The target was the mitochondrial 2-methoxy-6-polyprenyl-1,4-benzoquinol methylase, as annotated in Eubacteriales, or possibly one domain of it.

Target sequence: MDCYNKFAHIYDKLIRVDVDYKNWSEFIVSKCIENNIEFDDYLDLACGTGNLTENLCPKFKNTWAVDLSEEMLSEADNKFRKKGLKANFICQDISELDINKKFDLITCCLDSTNYIIDERALKRYFKSVGNLLKDNGIFIFDVNSYYKLSEVLGNNDFSYDDDDVFYYWENSFEDDIVSMYISFFVKDGSMYRRFNEEHEEKAYRNEAIDYYLKEGQLNVVNRIDCYSDKEINEKTERITYVVSRR

Starting minibinder sequence: SSMRLRQGNDEVEIVGTDPETVKEQLKELVRRFGGYSPELVIRMIQVVLEARDIDPDDLDFDD

Predicted complex (target, then binder):
Amino acid sequence: MDCYNKFAHIYDKLIRVDVDYKNWSEFIVSKCIENNIEFDDYLDLACGTGNLTENLCPKFKNTWAVDLSEEMLSEADNKFRKKGLKANFICQDISELDINKKFDLITCCLDSTNYIIDERALKRYFKSVGNLLKDNGIFIFDVNSYYKLSEVLGNNDFSYDDDDVFYYWENSFEDDIVSMYISFFVKDGSMYRRFNEEHEEKAYRNEAIDYYLKEGQLNVVNRIDCYSDKEINEKTERITYVVSRR
Amino acid sequence: SSMRLRQGNDEVEIVGTDPETVKEQLKELVRRFGGYSPELVIRMIQVVLEARDIDPDDLDFDD
Repeated sequence: MDCYNKFAHIYDKLIRVDVDYKNWSEFIVSKCIENNIEFDDYLDLACGTGNLTENLCPKFKNTWAVDLSEEMLSEADNKFRKKGLKANFICQDISELDINKKFDLITCCLDSTNYIIDERALKRYFKSVGNLLKDNGIFIFDVNSYYKLSEVLGNNDFSYDDDDVFYYWENSFEDDIVSMYISFFVKDGSMYRRFNEEHEEKAYRNEAIDYYLKEGQLNVVNRIDCYSDKEINEKTERITYVVSRR
Repeated sequence: SSMRLRQGNDEVEIVGTDPETVKEQLKELVRRFGGYSPELVIRMIQVVLEARDIDPDDLDFDD
């Protein structure tokens, strides 16, 4: 759908203001060097519009990128063609990966792991990553912390109000899940059209993540405060995990 | 006309309808919500622009 691609393109431009993909990619490369990985095969899980992918792709001989949204992959592919970049884009659920190849680096960024609500699916996800890593490979992913989801976002509300659009975004935190319920009211003449959206993120404690990583034959090397040089603390909102194969 | 974003007791208001002000409004929207679902944020952008009858091609973010 051509109209959707235009809005995805706007999103792609705007998210770069909030997320420093260049800094994130430099952090990731530094961890690859520290862990002596080869720069042959890279897999980006939940790649979205390919913002992180495009920064790392030039460093590797082969790049593969996975997302569940065909619309996101269409925008990523268009962007890569225009920039002369090459990647294998695959439409799959990261909790049900079916890829017959192994990788030196696997990434899953921008809290995509929190969208896995079912802990059995989380276990499958980490097992799949473990099987997809080469012996010396590393896995780098980030999560919204338990603190962020339970304290910063949980039980909060947001509103947006202008002359033509009102929406109300209500978060509720229950059973370690943030449920995000949004009602949109869009002016249509003298009346309003209403539609609703619902999204969920699961808050995982560090101990639970460690447990499921270990069951996937993965070992935590570092926990970092949001792609920085700082260790995490109780108020860290985004945790970057650097993980190796055992 | 103005855009008002409220989160708890925190509120931001950005007033204006010119293209540069609209770009500032979208940047603030993405700053607050961009770390969640990309699909949701794209929908929010779409809803705002369509409701205002703004052509996304008229907004140039590449300078």

All structures and binding outcomes described here were computed predictions, with no measured affinities behind them.

Round 1 introduced Leu5Phe in the binder's first strand, and the predicted effect was unfavorable for binding. Neither the starting design nor the variant could be placed reliably on the target, so no contacts explained why the aromatic ring fared worse. The starting design remained the current lead.

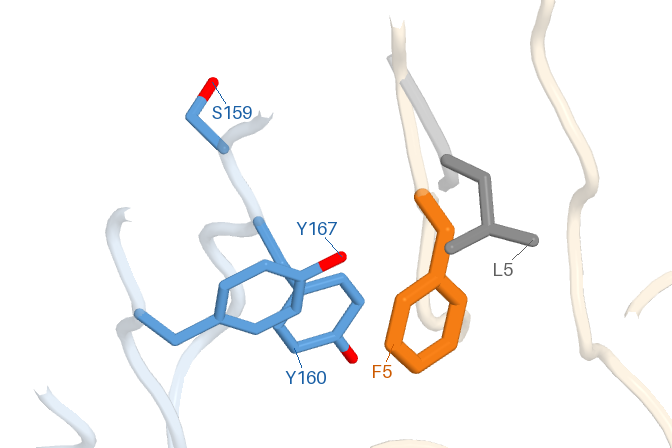
Leu5Phe is shown with target Ser159, Tyr160 and Tyr167, with the old side chain gray, the new one orange and target residues blue. Here and below, any dashes link polar atoms that lie close in one sampled model; some don't hold up in repeat predictions, and the text doesn't count them.

Round 2 paired Leu49Glu with Arg52Ala in the second helix, and the computed result was a loss of binding. The pair made the helix more negative, but the binding geometry was still uncertain and offered no explanation. Both changes were dropped.

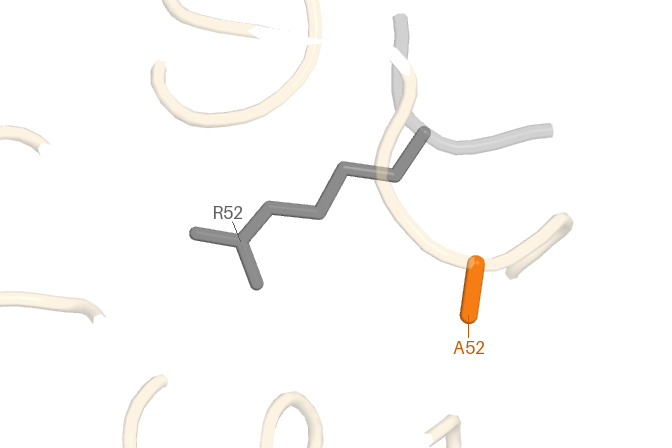
Arg52Ala is shown with the old binder laid onto the new pose and no target residue near enough to draw.

In round 3, given Ser2Pro near the amino terminus and Lys27His in the first helix, the model expected improved binding. The binder now took up a well-defined position. The backbone of Pro2 hydrogen-bonded to target Tyr160, while His27 lay against target Leu14, Val17 and Asp18 and hydrogen-bonded to that aspartate. An imidazole ring offers both a flat face and polar nitrogens, which plausibly suited this mixed patch, although neither change was tested alone. The double variant became the current lead.

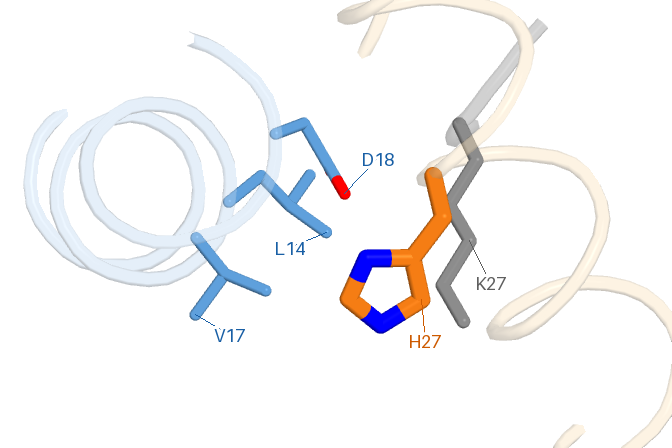
Lys27His is shown with target Leu14, Val17 and Asp18.

Round 4 combined Arg6Gly in the first strand with Val47Met in the second helix, with an unfavorable effect on predicted binding. In the current lead, Arg6 rested on target Phe158 and made a backbone hydrogen bond to target Tyr167, while Val47 met target Phe184 and Val186. The variant had no dependable placement. Glycine may have loosened the strand, or the longer methionine may have fitted poorly where valine had sat. Neither was kept.

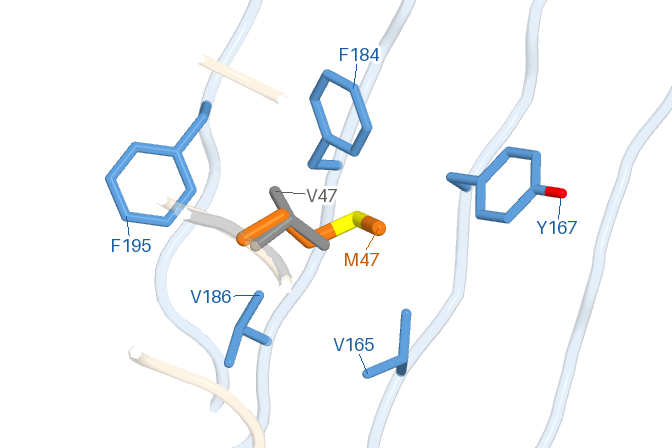
Val47Met is shown with target Val165, Tyr167, Phe184, Val186 and Phe195.

When the binder took on Met44Phe and Ala51Tyr in round 5, the modelled result was a large loss of binding. Both positions lay in the second helix, where Met44 had leaned on target Trp169 and Ala51 had just grazed target Asp164, Val165 and Val186. With the two rings installed, no clear complex emerged. A rigid phenylalanine may not have adapted to the tryptophan as methionine could, or tyrosine may have exceeded the space around position 51. The current lead stood.

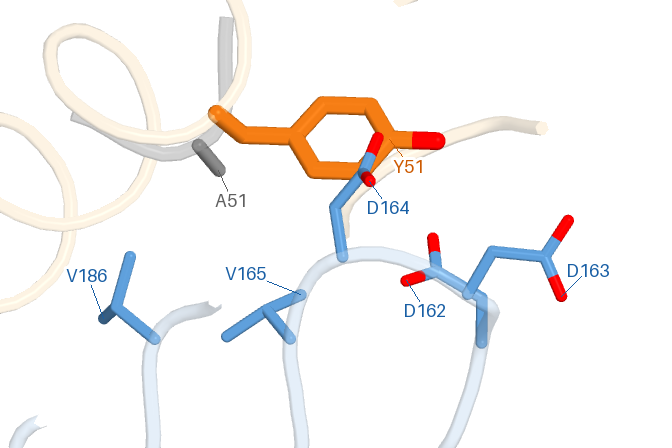
Ala51Tyr is shown laid onto the earlier design's pose, near target Asp164, Val165 and Val186.

Given Ile45Trp in round 6, the model expected greatly diminished binding. From the second helix, Ile45 had fitted against Ile10, Tyr11 and Leu14 on a target helix, and the variant could no longer be positioned with confidence. This single change showed that hydrophobic character was not enough here, and the indole was probably too large for the site. Isoleucine was retained.

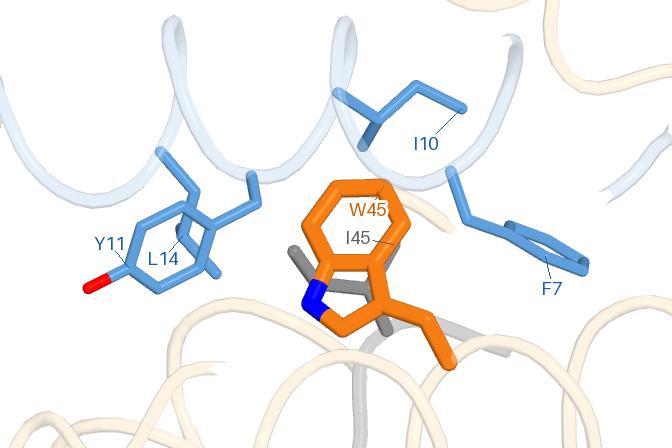
Ile45Trp is shown with target Phe7, Ile10, Tyr11 and Leu14.

Round 7 made two loop changes, Gly35Tyr and Pro56Glu, whose predicted effect on binding was unfavorable. Gly35 had brushed target Asp111, Asn144 and Arg238, and Pro56 had sat against target Lys6 and Phe7. The variant's placement was unresolved. Glycine permits unusual backbone angles and proline restricts them, so either replacement could have reshaped a loop. Both were discarded.

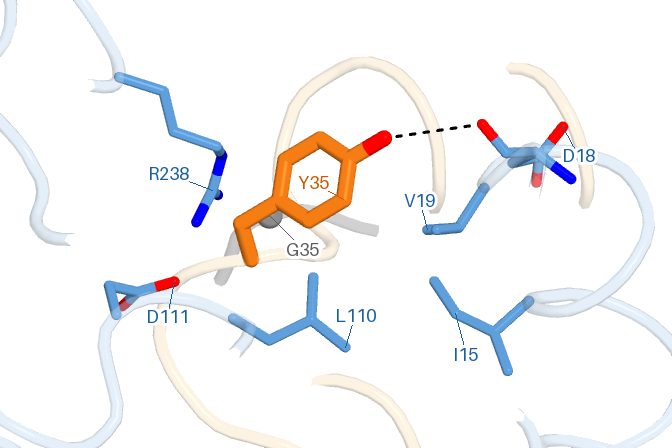
Gly35Tyr is shown with target Ile15, Asp18, Val19, Leu110, Asp111 and Arg238.

In round 8 the binder took on Gly34Leu, in the loop between its helices, and the result was an improvement in predicted binding. Glycine had scarcely reached target Ile15 and Leu110, whereas leucine packed against both and against target Val19, apparently filling a vacant hydrophobic patch. Nearby, the backbone of binder Gly35 gained a hydrogen bond to target Asn144, and binder Ser37 settled against target His199. Binder Asp57 lost its contact with target Lys6. Gly34Leu joined the current lead.

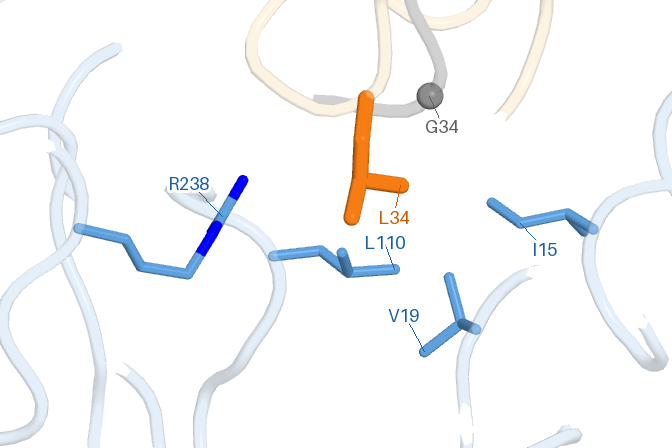
Gly34Leu is shown with target Ile15, Val19, Leu110 and Arg238.

In round 9, given Ser37Pro in the same loop and Ala51Val in the second helix, the model expected greatly improved binding. Ser37 had hydrogen-bonded to target Tyr115 and His199. Proline gave up those bonds but stayed against both rings and also reached target Met180. Val51 made full contact with target Val165, which alanine had only skimmed, suggesting room for a modest side chain, though perhaps not for the earlier tyrosine.

Elsewhere, binder Gln7 gained hydrogen bonds to target Asn171 and the backbone of target Trp169, while binder Leu40, Gln46 and Val47 lost some packing. Closer nonpolar fit and a stiffer loop were both plausible causes, and the credit could not be divided. Both changes were carried forward.

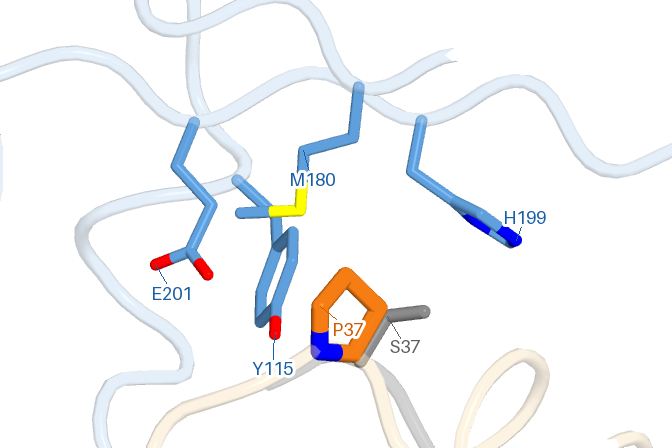
Ser37Pro is shown with target Tyr115, Met180, His199 and Glu201.

Round 10 placed Gln46Tyr and Leu49Tyr in the second helix, with a strongly unfavorable effect on computed binding. Both original side chains had lain against target Phe7, and the variant found no convincing position. Two bulky rings about a helical turn apart may have crowded that phenylalanine. The current lead was unchanged.

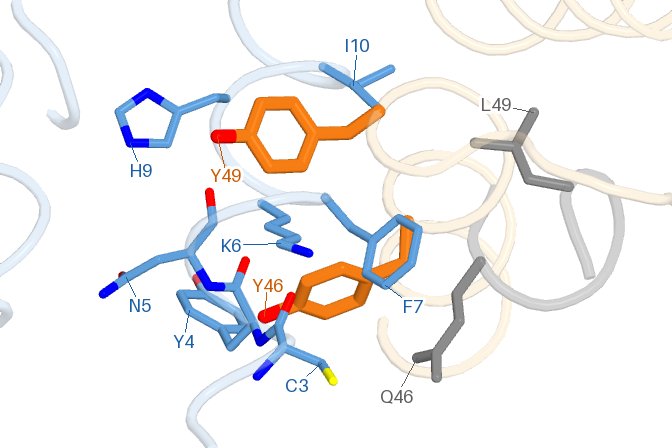
Gln46Tyr and Leu49Tyr are shown laid onto the earlier design's pose, near target Tyr4, Lys6, Phe7 and Ile10.

When round 11 gave the binder Pro37Lys in the loop and Glu39Ala in the second helix, the result was a predicted loss of binding. Lysine still touched target Tyr115 and His199 and added a hydrogen bond to the backbone of target Glu200, but it missed target Met180. Position 39 stayed marginal to the interface, and binder Gln7 lost its bond to target Asn171. As with serine, hydrogen bonding at position 37 seemed worth less than proline's shape, although Glu39Ala could also have contributed. The pair was rejected.

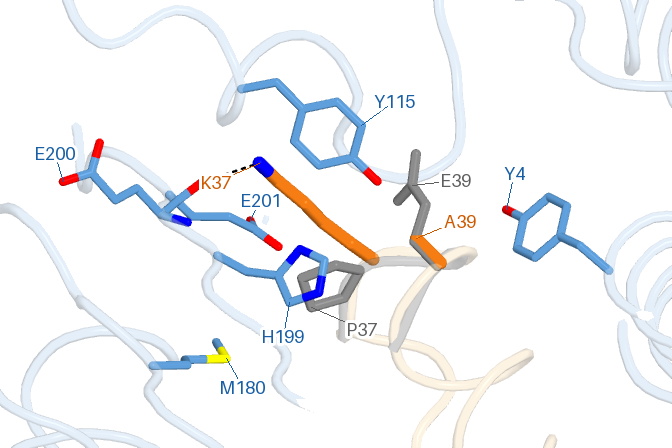
Pro37Lys and Glu39Ala are shown with target Tyr4, Tyr115, Met180, His199, Glu200 and Glu201.

Given Gln7Asp in the first strand in round 12, the model expected sharply diminished binding. Glutamine had packed against target Asn156, Trp169 and Asn171, hydrogen-bonding to the latter two. Aspartate instead bonded to Asn156 and touched target Phe158. Along the binder strand, Met3 left target Val165, Arg4 lost its backbone bond to target Tyr167, and Arg6 left target Phe158. The shorter, charged side chain apparently disturbed the seating of the whole strand, which new contacts elsewhere did not offset. Glutamine stayed.

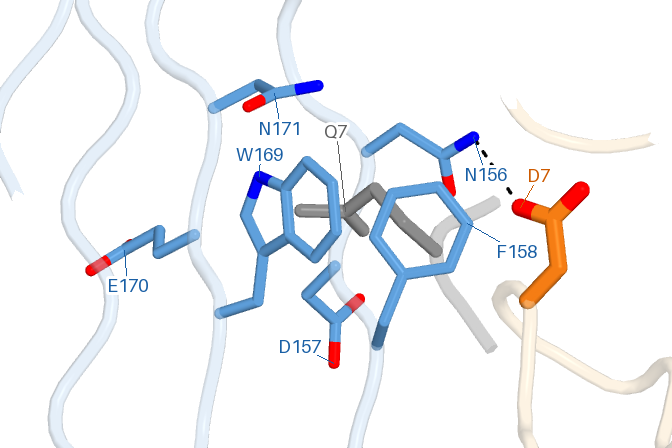
Gln7Asp is shown with target Asn156, Phe158, Trp169 and Asn171.

Round 13 combined Arg31Phe in the first helix with Glu50Thr in the second, and the predicted effect was strongly unfavorable for binding. Arg31 had formed a salt bridge with target Asp18, and Glu50 another with target Arg193. Phenylalanine merely rested against the aspartate, and threonine met target Val186 instead. Binder Gln7 also lost its hydrogen bonds and its contact with target Asn156. The missing charge pairs were a likely cause, though their separate costs were unknown. Neither change was adopted.

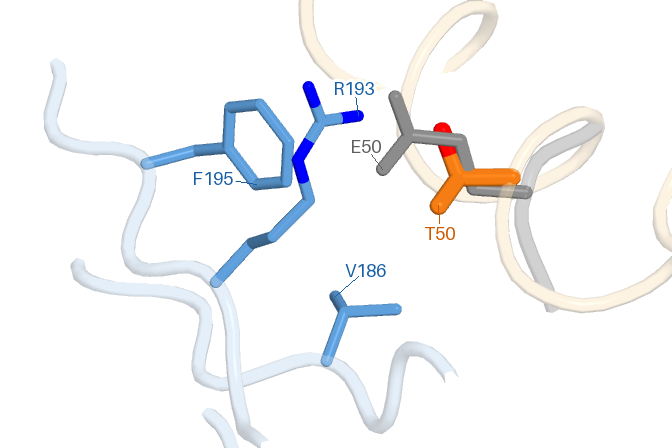
Glu50Thr is shown with target Val186, Arg193 and Phe195.

In round 14 the first helix took on Leu26Met and Arg31Ile, and the modelled result was a large loss of binding. Methionine preserved the contact with target Leu14, but isoleucine, like phenylalanine, touched target Asp18 without pairing with its charge. Binder Gln7 suffered the same losses as in round 13, and binder Asp10 gained a salt bridge with target Lys148 while approaching the like-charged target Glu237. Removal of Arg31 was the common suspect in both rounds, though neither isolated it. The current lead held.

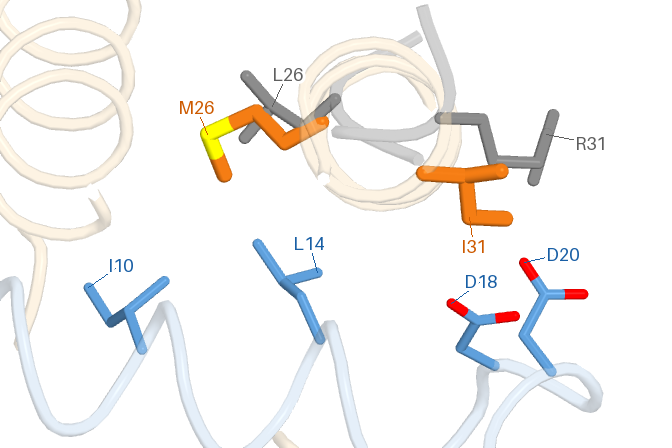
Arg31Ile and Leu26Met are shown with target Ile10, Leu14, Asp18 and Asp20.

In round 15, given Phe61Ile in the carboxy-terminal loop, the model expected essentially unaltered binding. Isoleucine kept contact with target Lys13 and Leu14 but not Ile10, and binder Asp63 gained a salt bridge with target Arg16. Binder Tyr36 left target Met180, and binder Gln7 again lost its hydrogen bonds. Gains and losses may have balanced, which also suggested that those bonds alone did not explain the earlier large declines. The change was not kept.

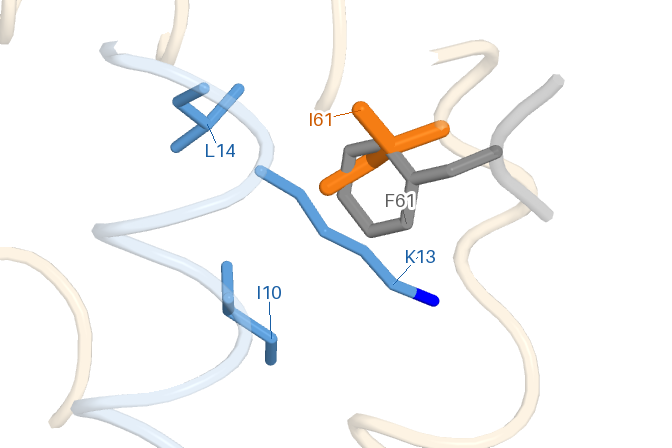
Phe61Ile is shown with target Ile10, Lys13 and Leu14.

The best design was therefore the one from round 9, carrying Ser2Pro, Lys27His, Gly34Leu, Ser37Pro and Ala51Val. Its predicted binding was far better than that of the start, and its interface was modelled with confidence.

Final sequence: SPMRLRQGNDEVEIVGTDPETVKEQLHELVRRFLGYPPELVIRMIQVVLEVRDIDPDDLDFDD

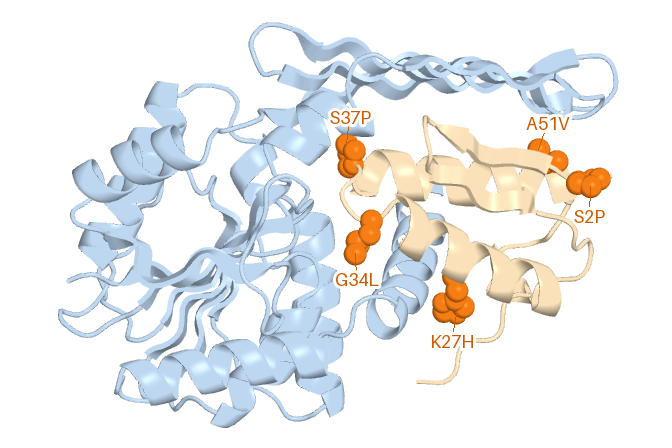
The whole final complex is shown with the target pale blue, the binder pale orange and the side chains that differ from the start as orange spheres.

Overall, the predictions favored a binder whose first strand lay along a target strand, with backbone bonds from Arg4 and Arg6 to target Tyr167 and with glutamine, rather than aspartate, at position 7. In the first helix they favored polar partners for target Asp18, namely His27 for a hydrogen bond and Arg31 for a salt bridge. In the following loop they favored leucine at 34 against target Val19 and Leu110, glycine at 35, and proline at 37 against target Tyr115, Met180 and His199.

Along the second helix, the predictions favored side chains of moderate size: Met44 on target Trp169, Ile45 on target Tyr11 and Leu14, Gln46 and Leu49 on target Phe7, Val47 on target Phe184 and Val186, and Val51 on target Val165. Beside them, Glu50 paired with target Arg193. The changes to avoid were large aromatic rings on this helix face and uncharged replacements for Arg31 or Glu50. The preferences at positions 7, 34 and 45 rested on single changes, while the others were inferred from paired changes or contacts and were less certain.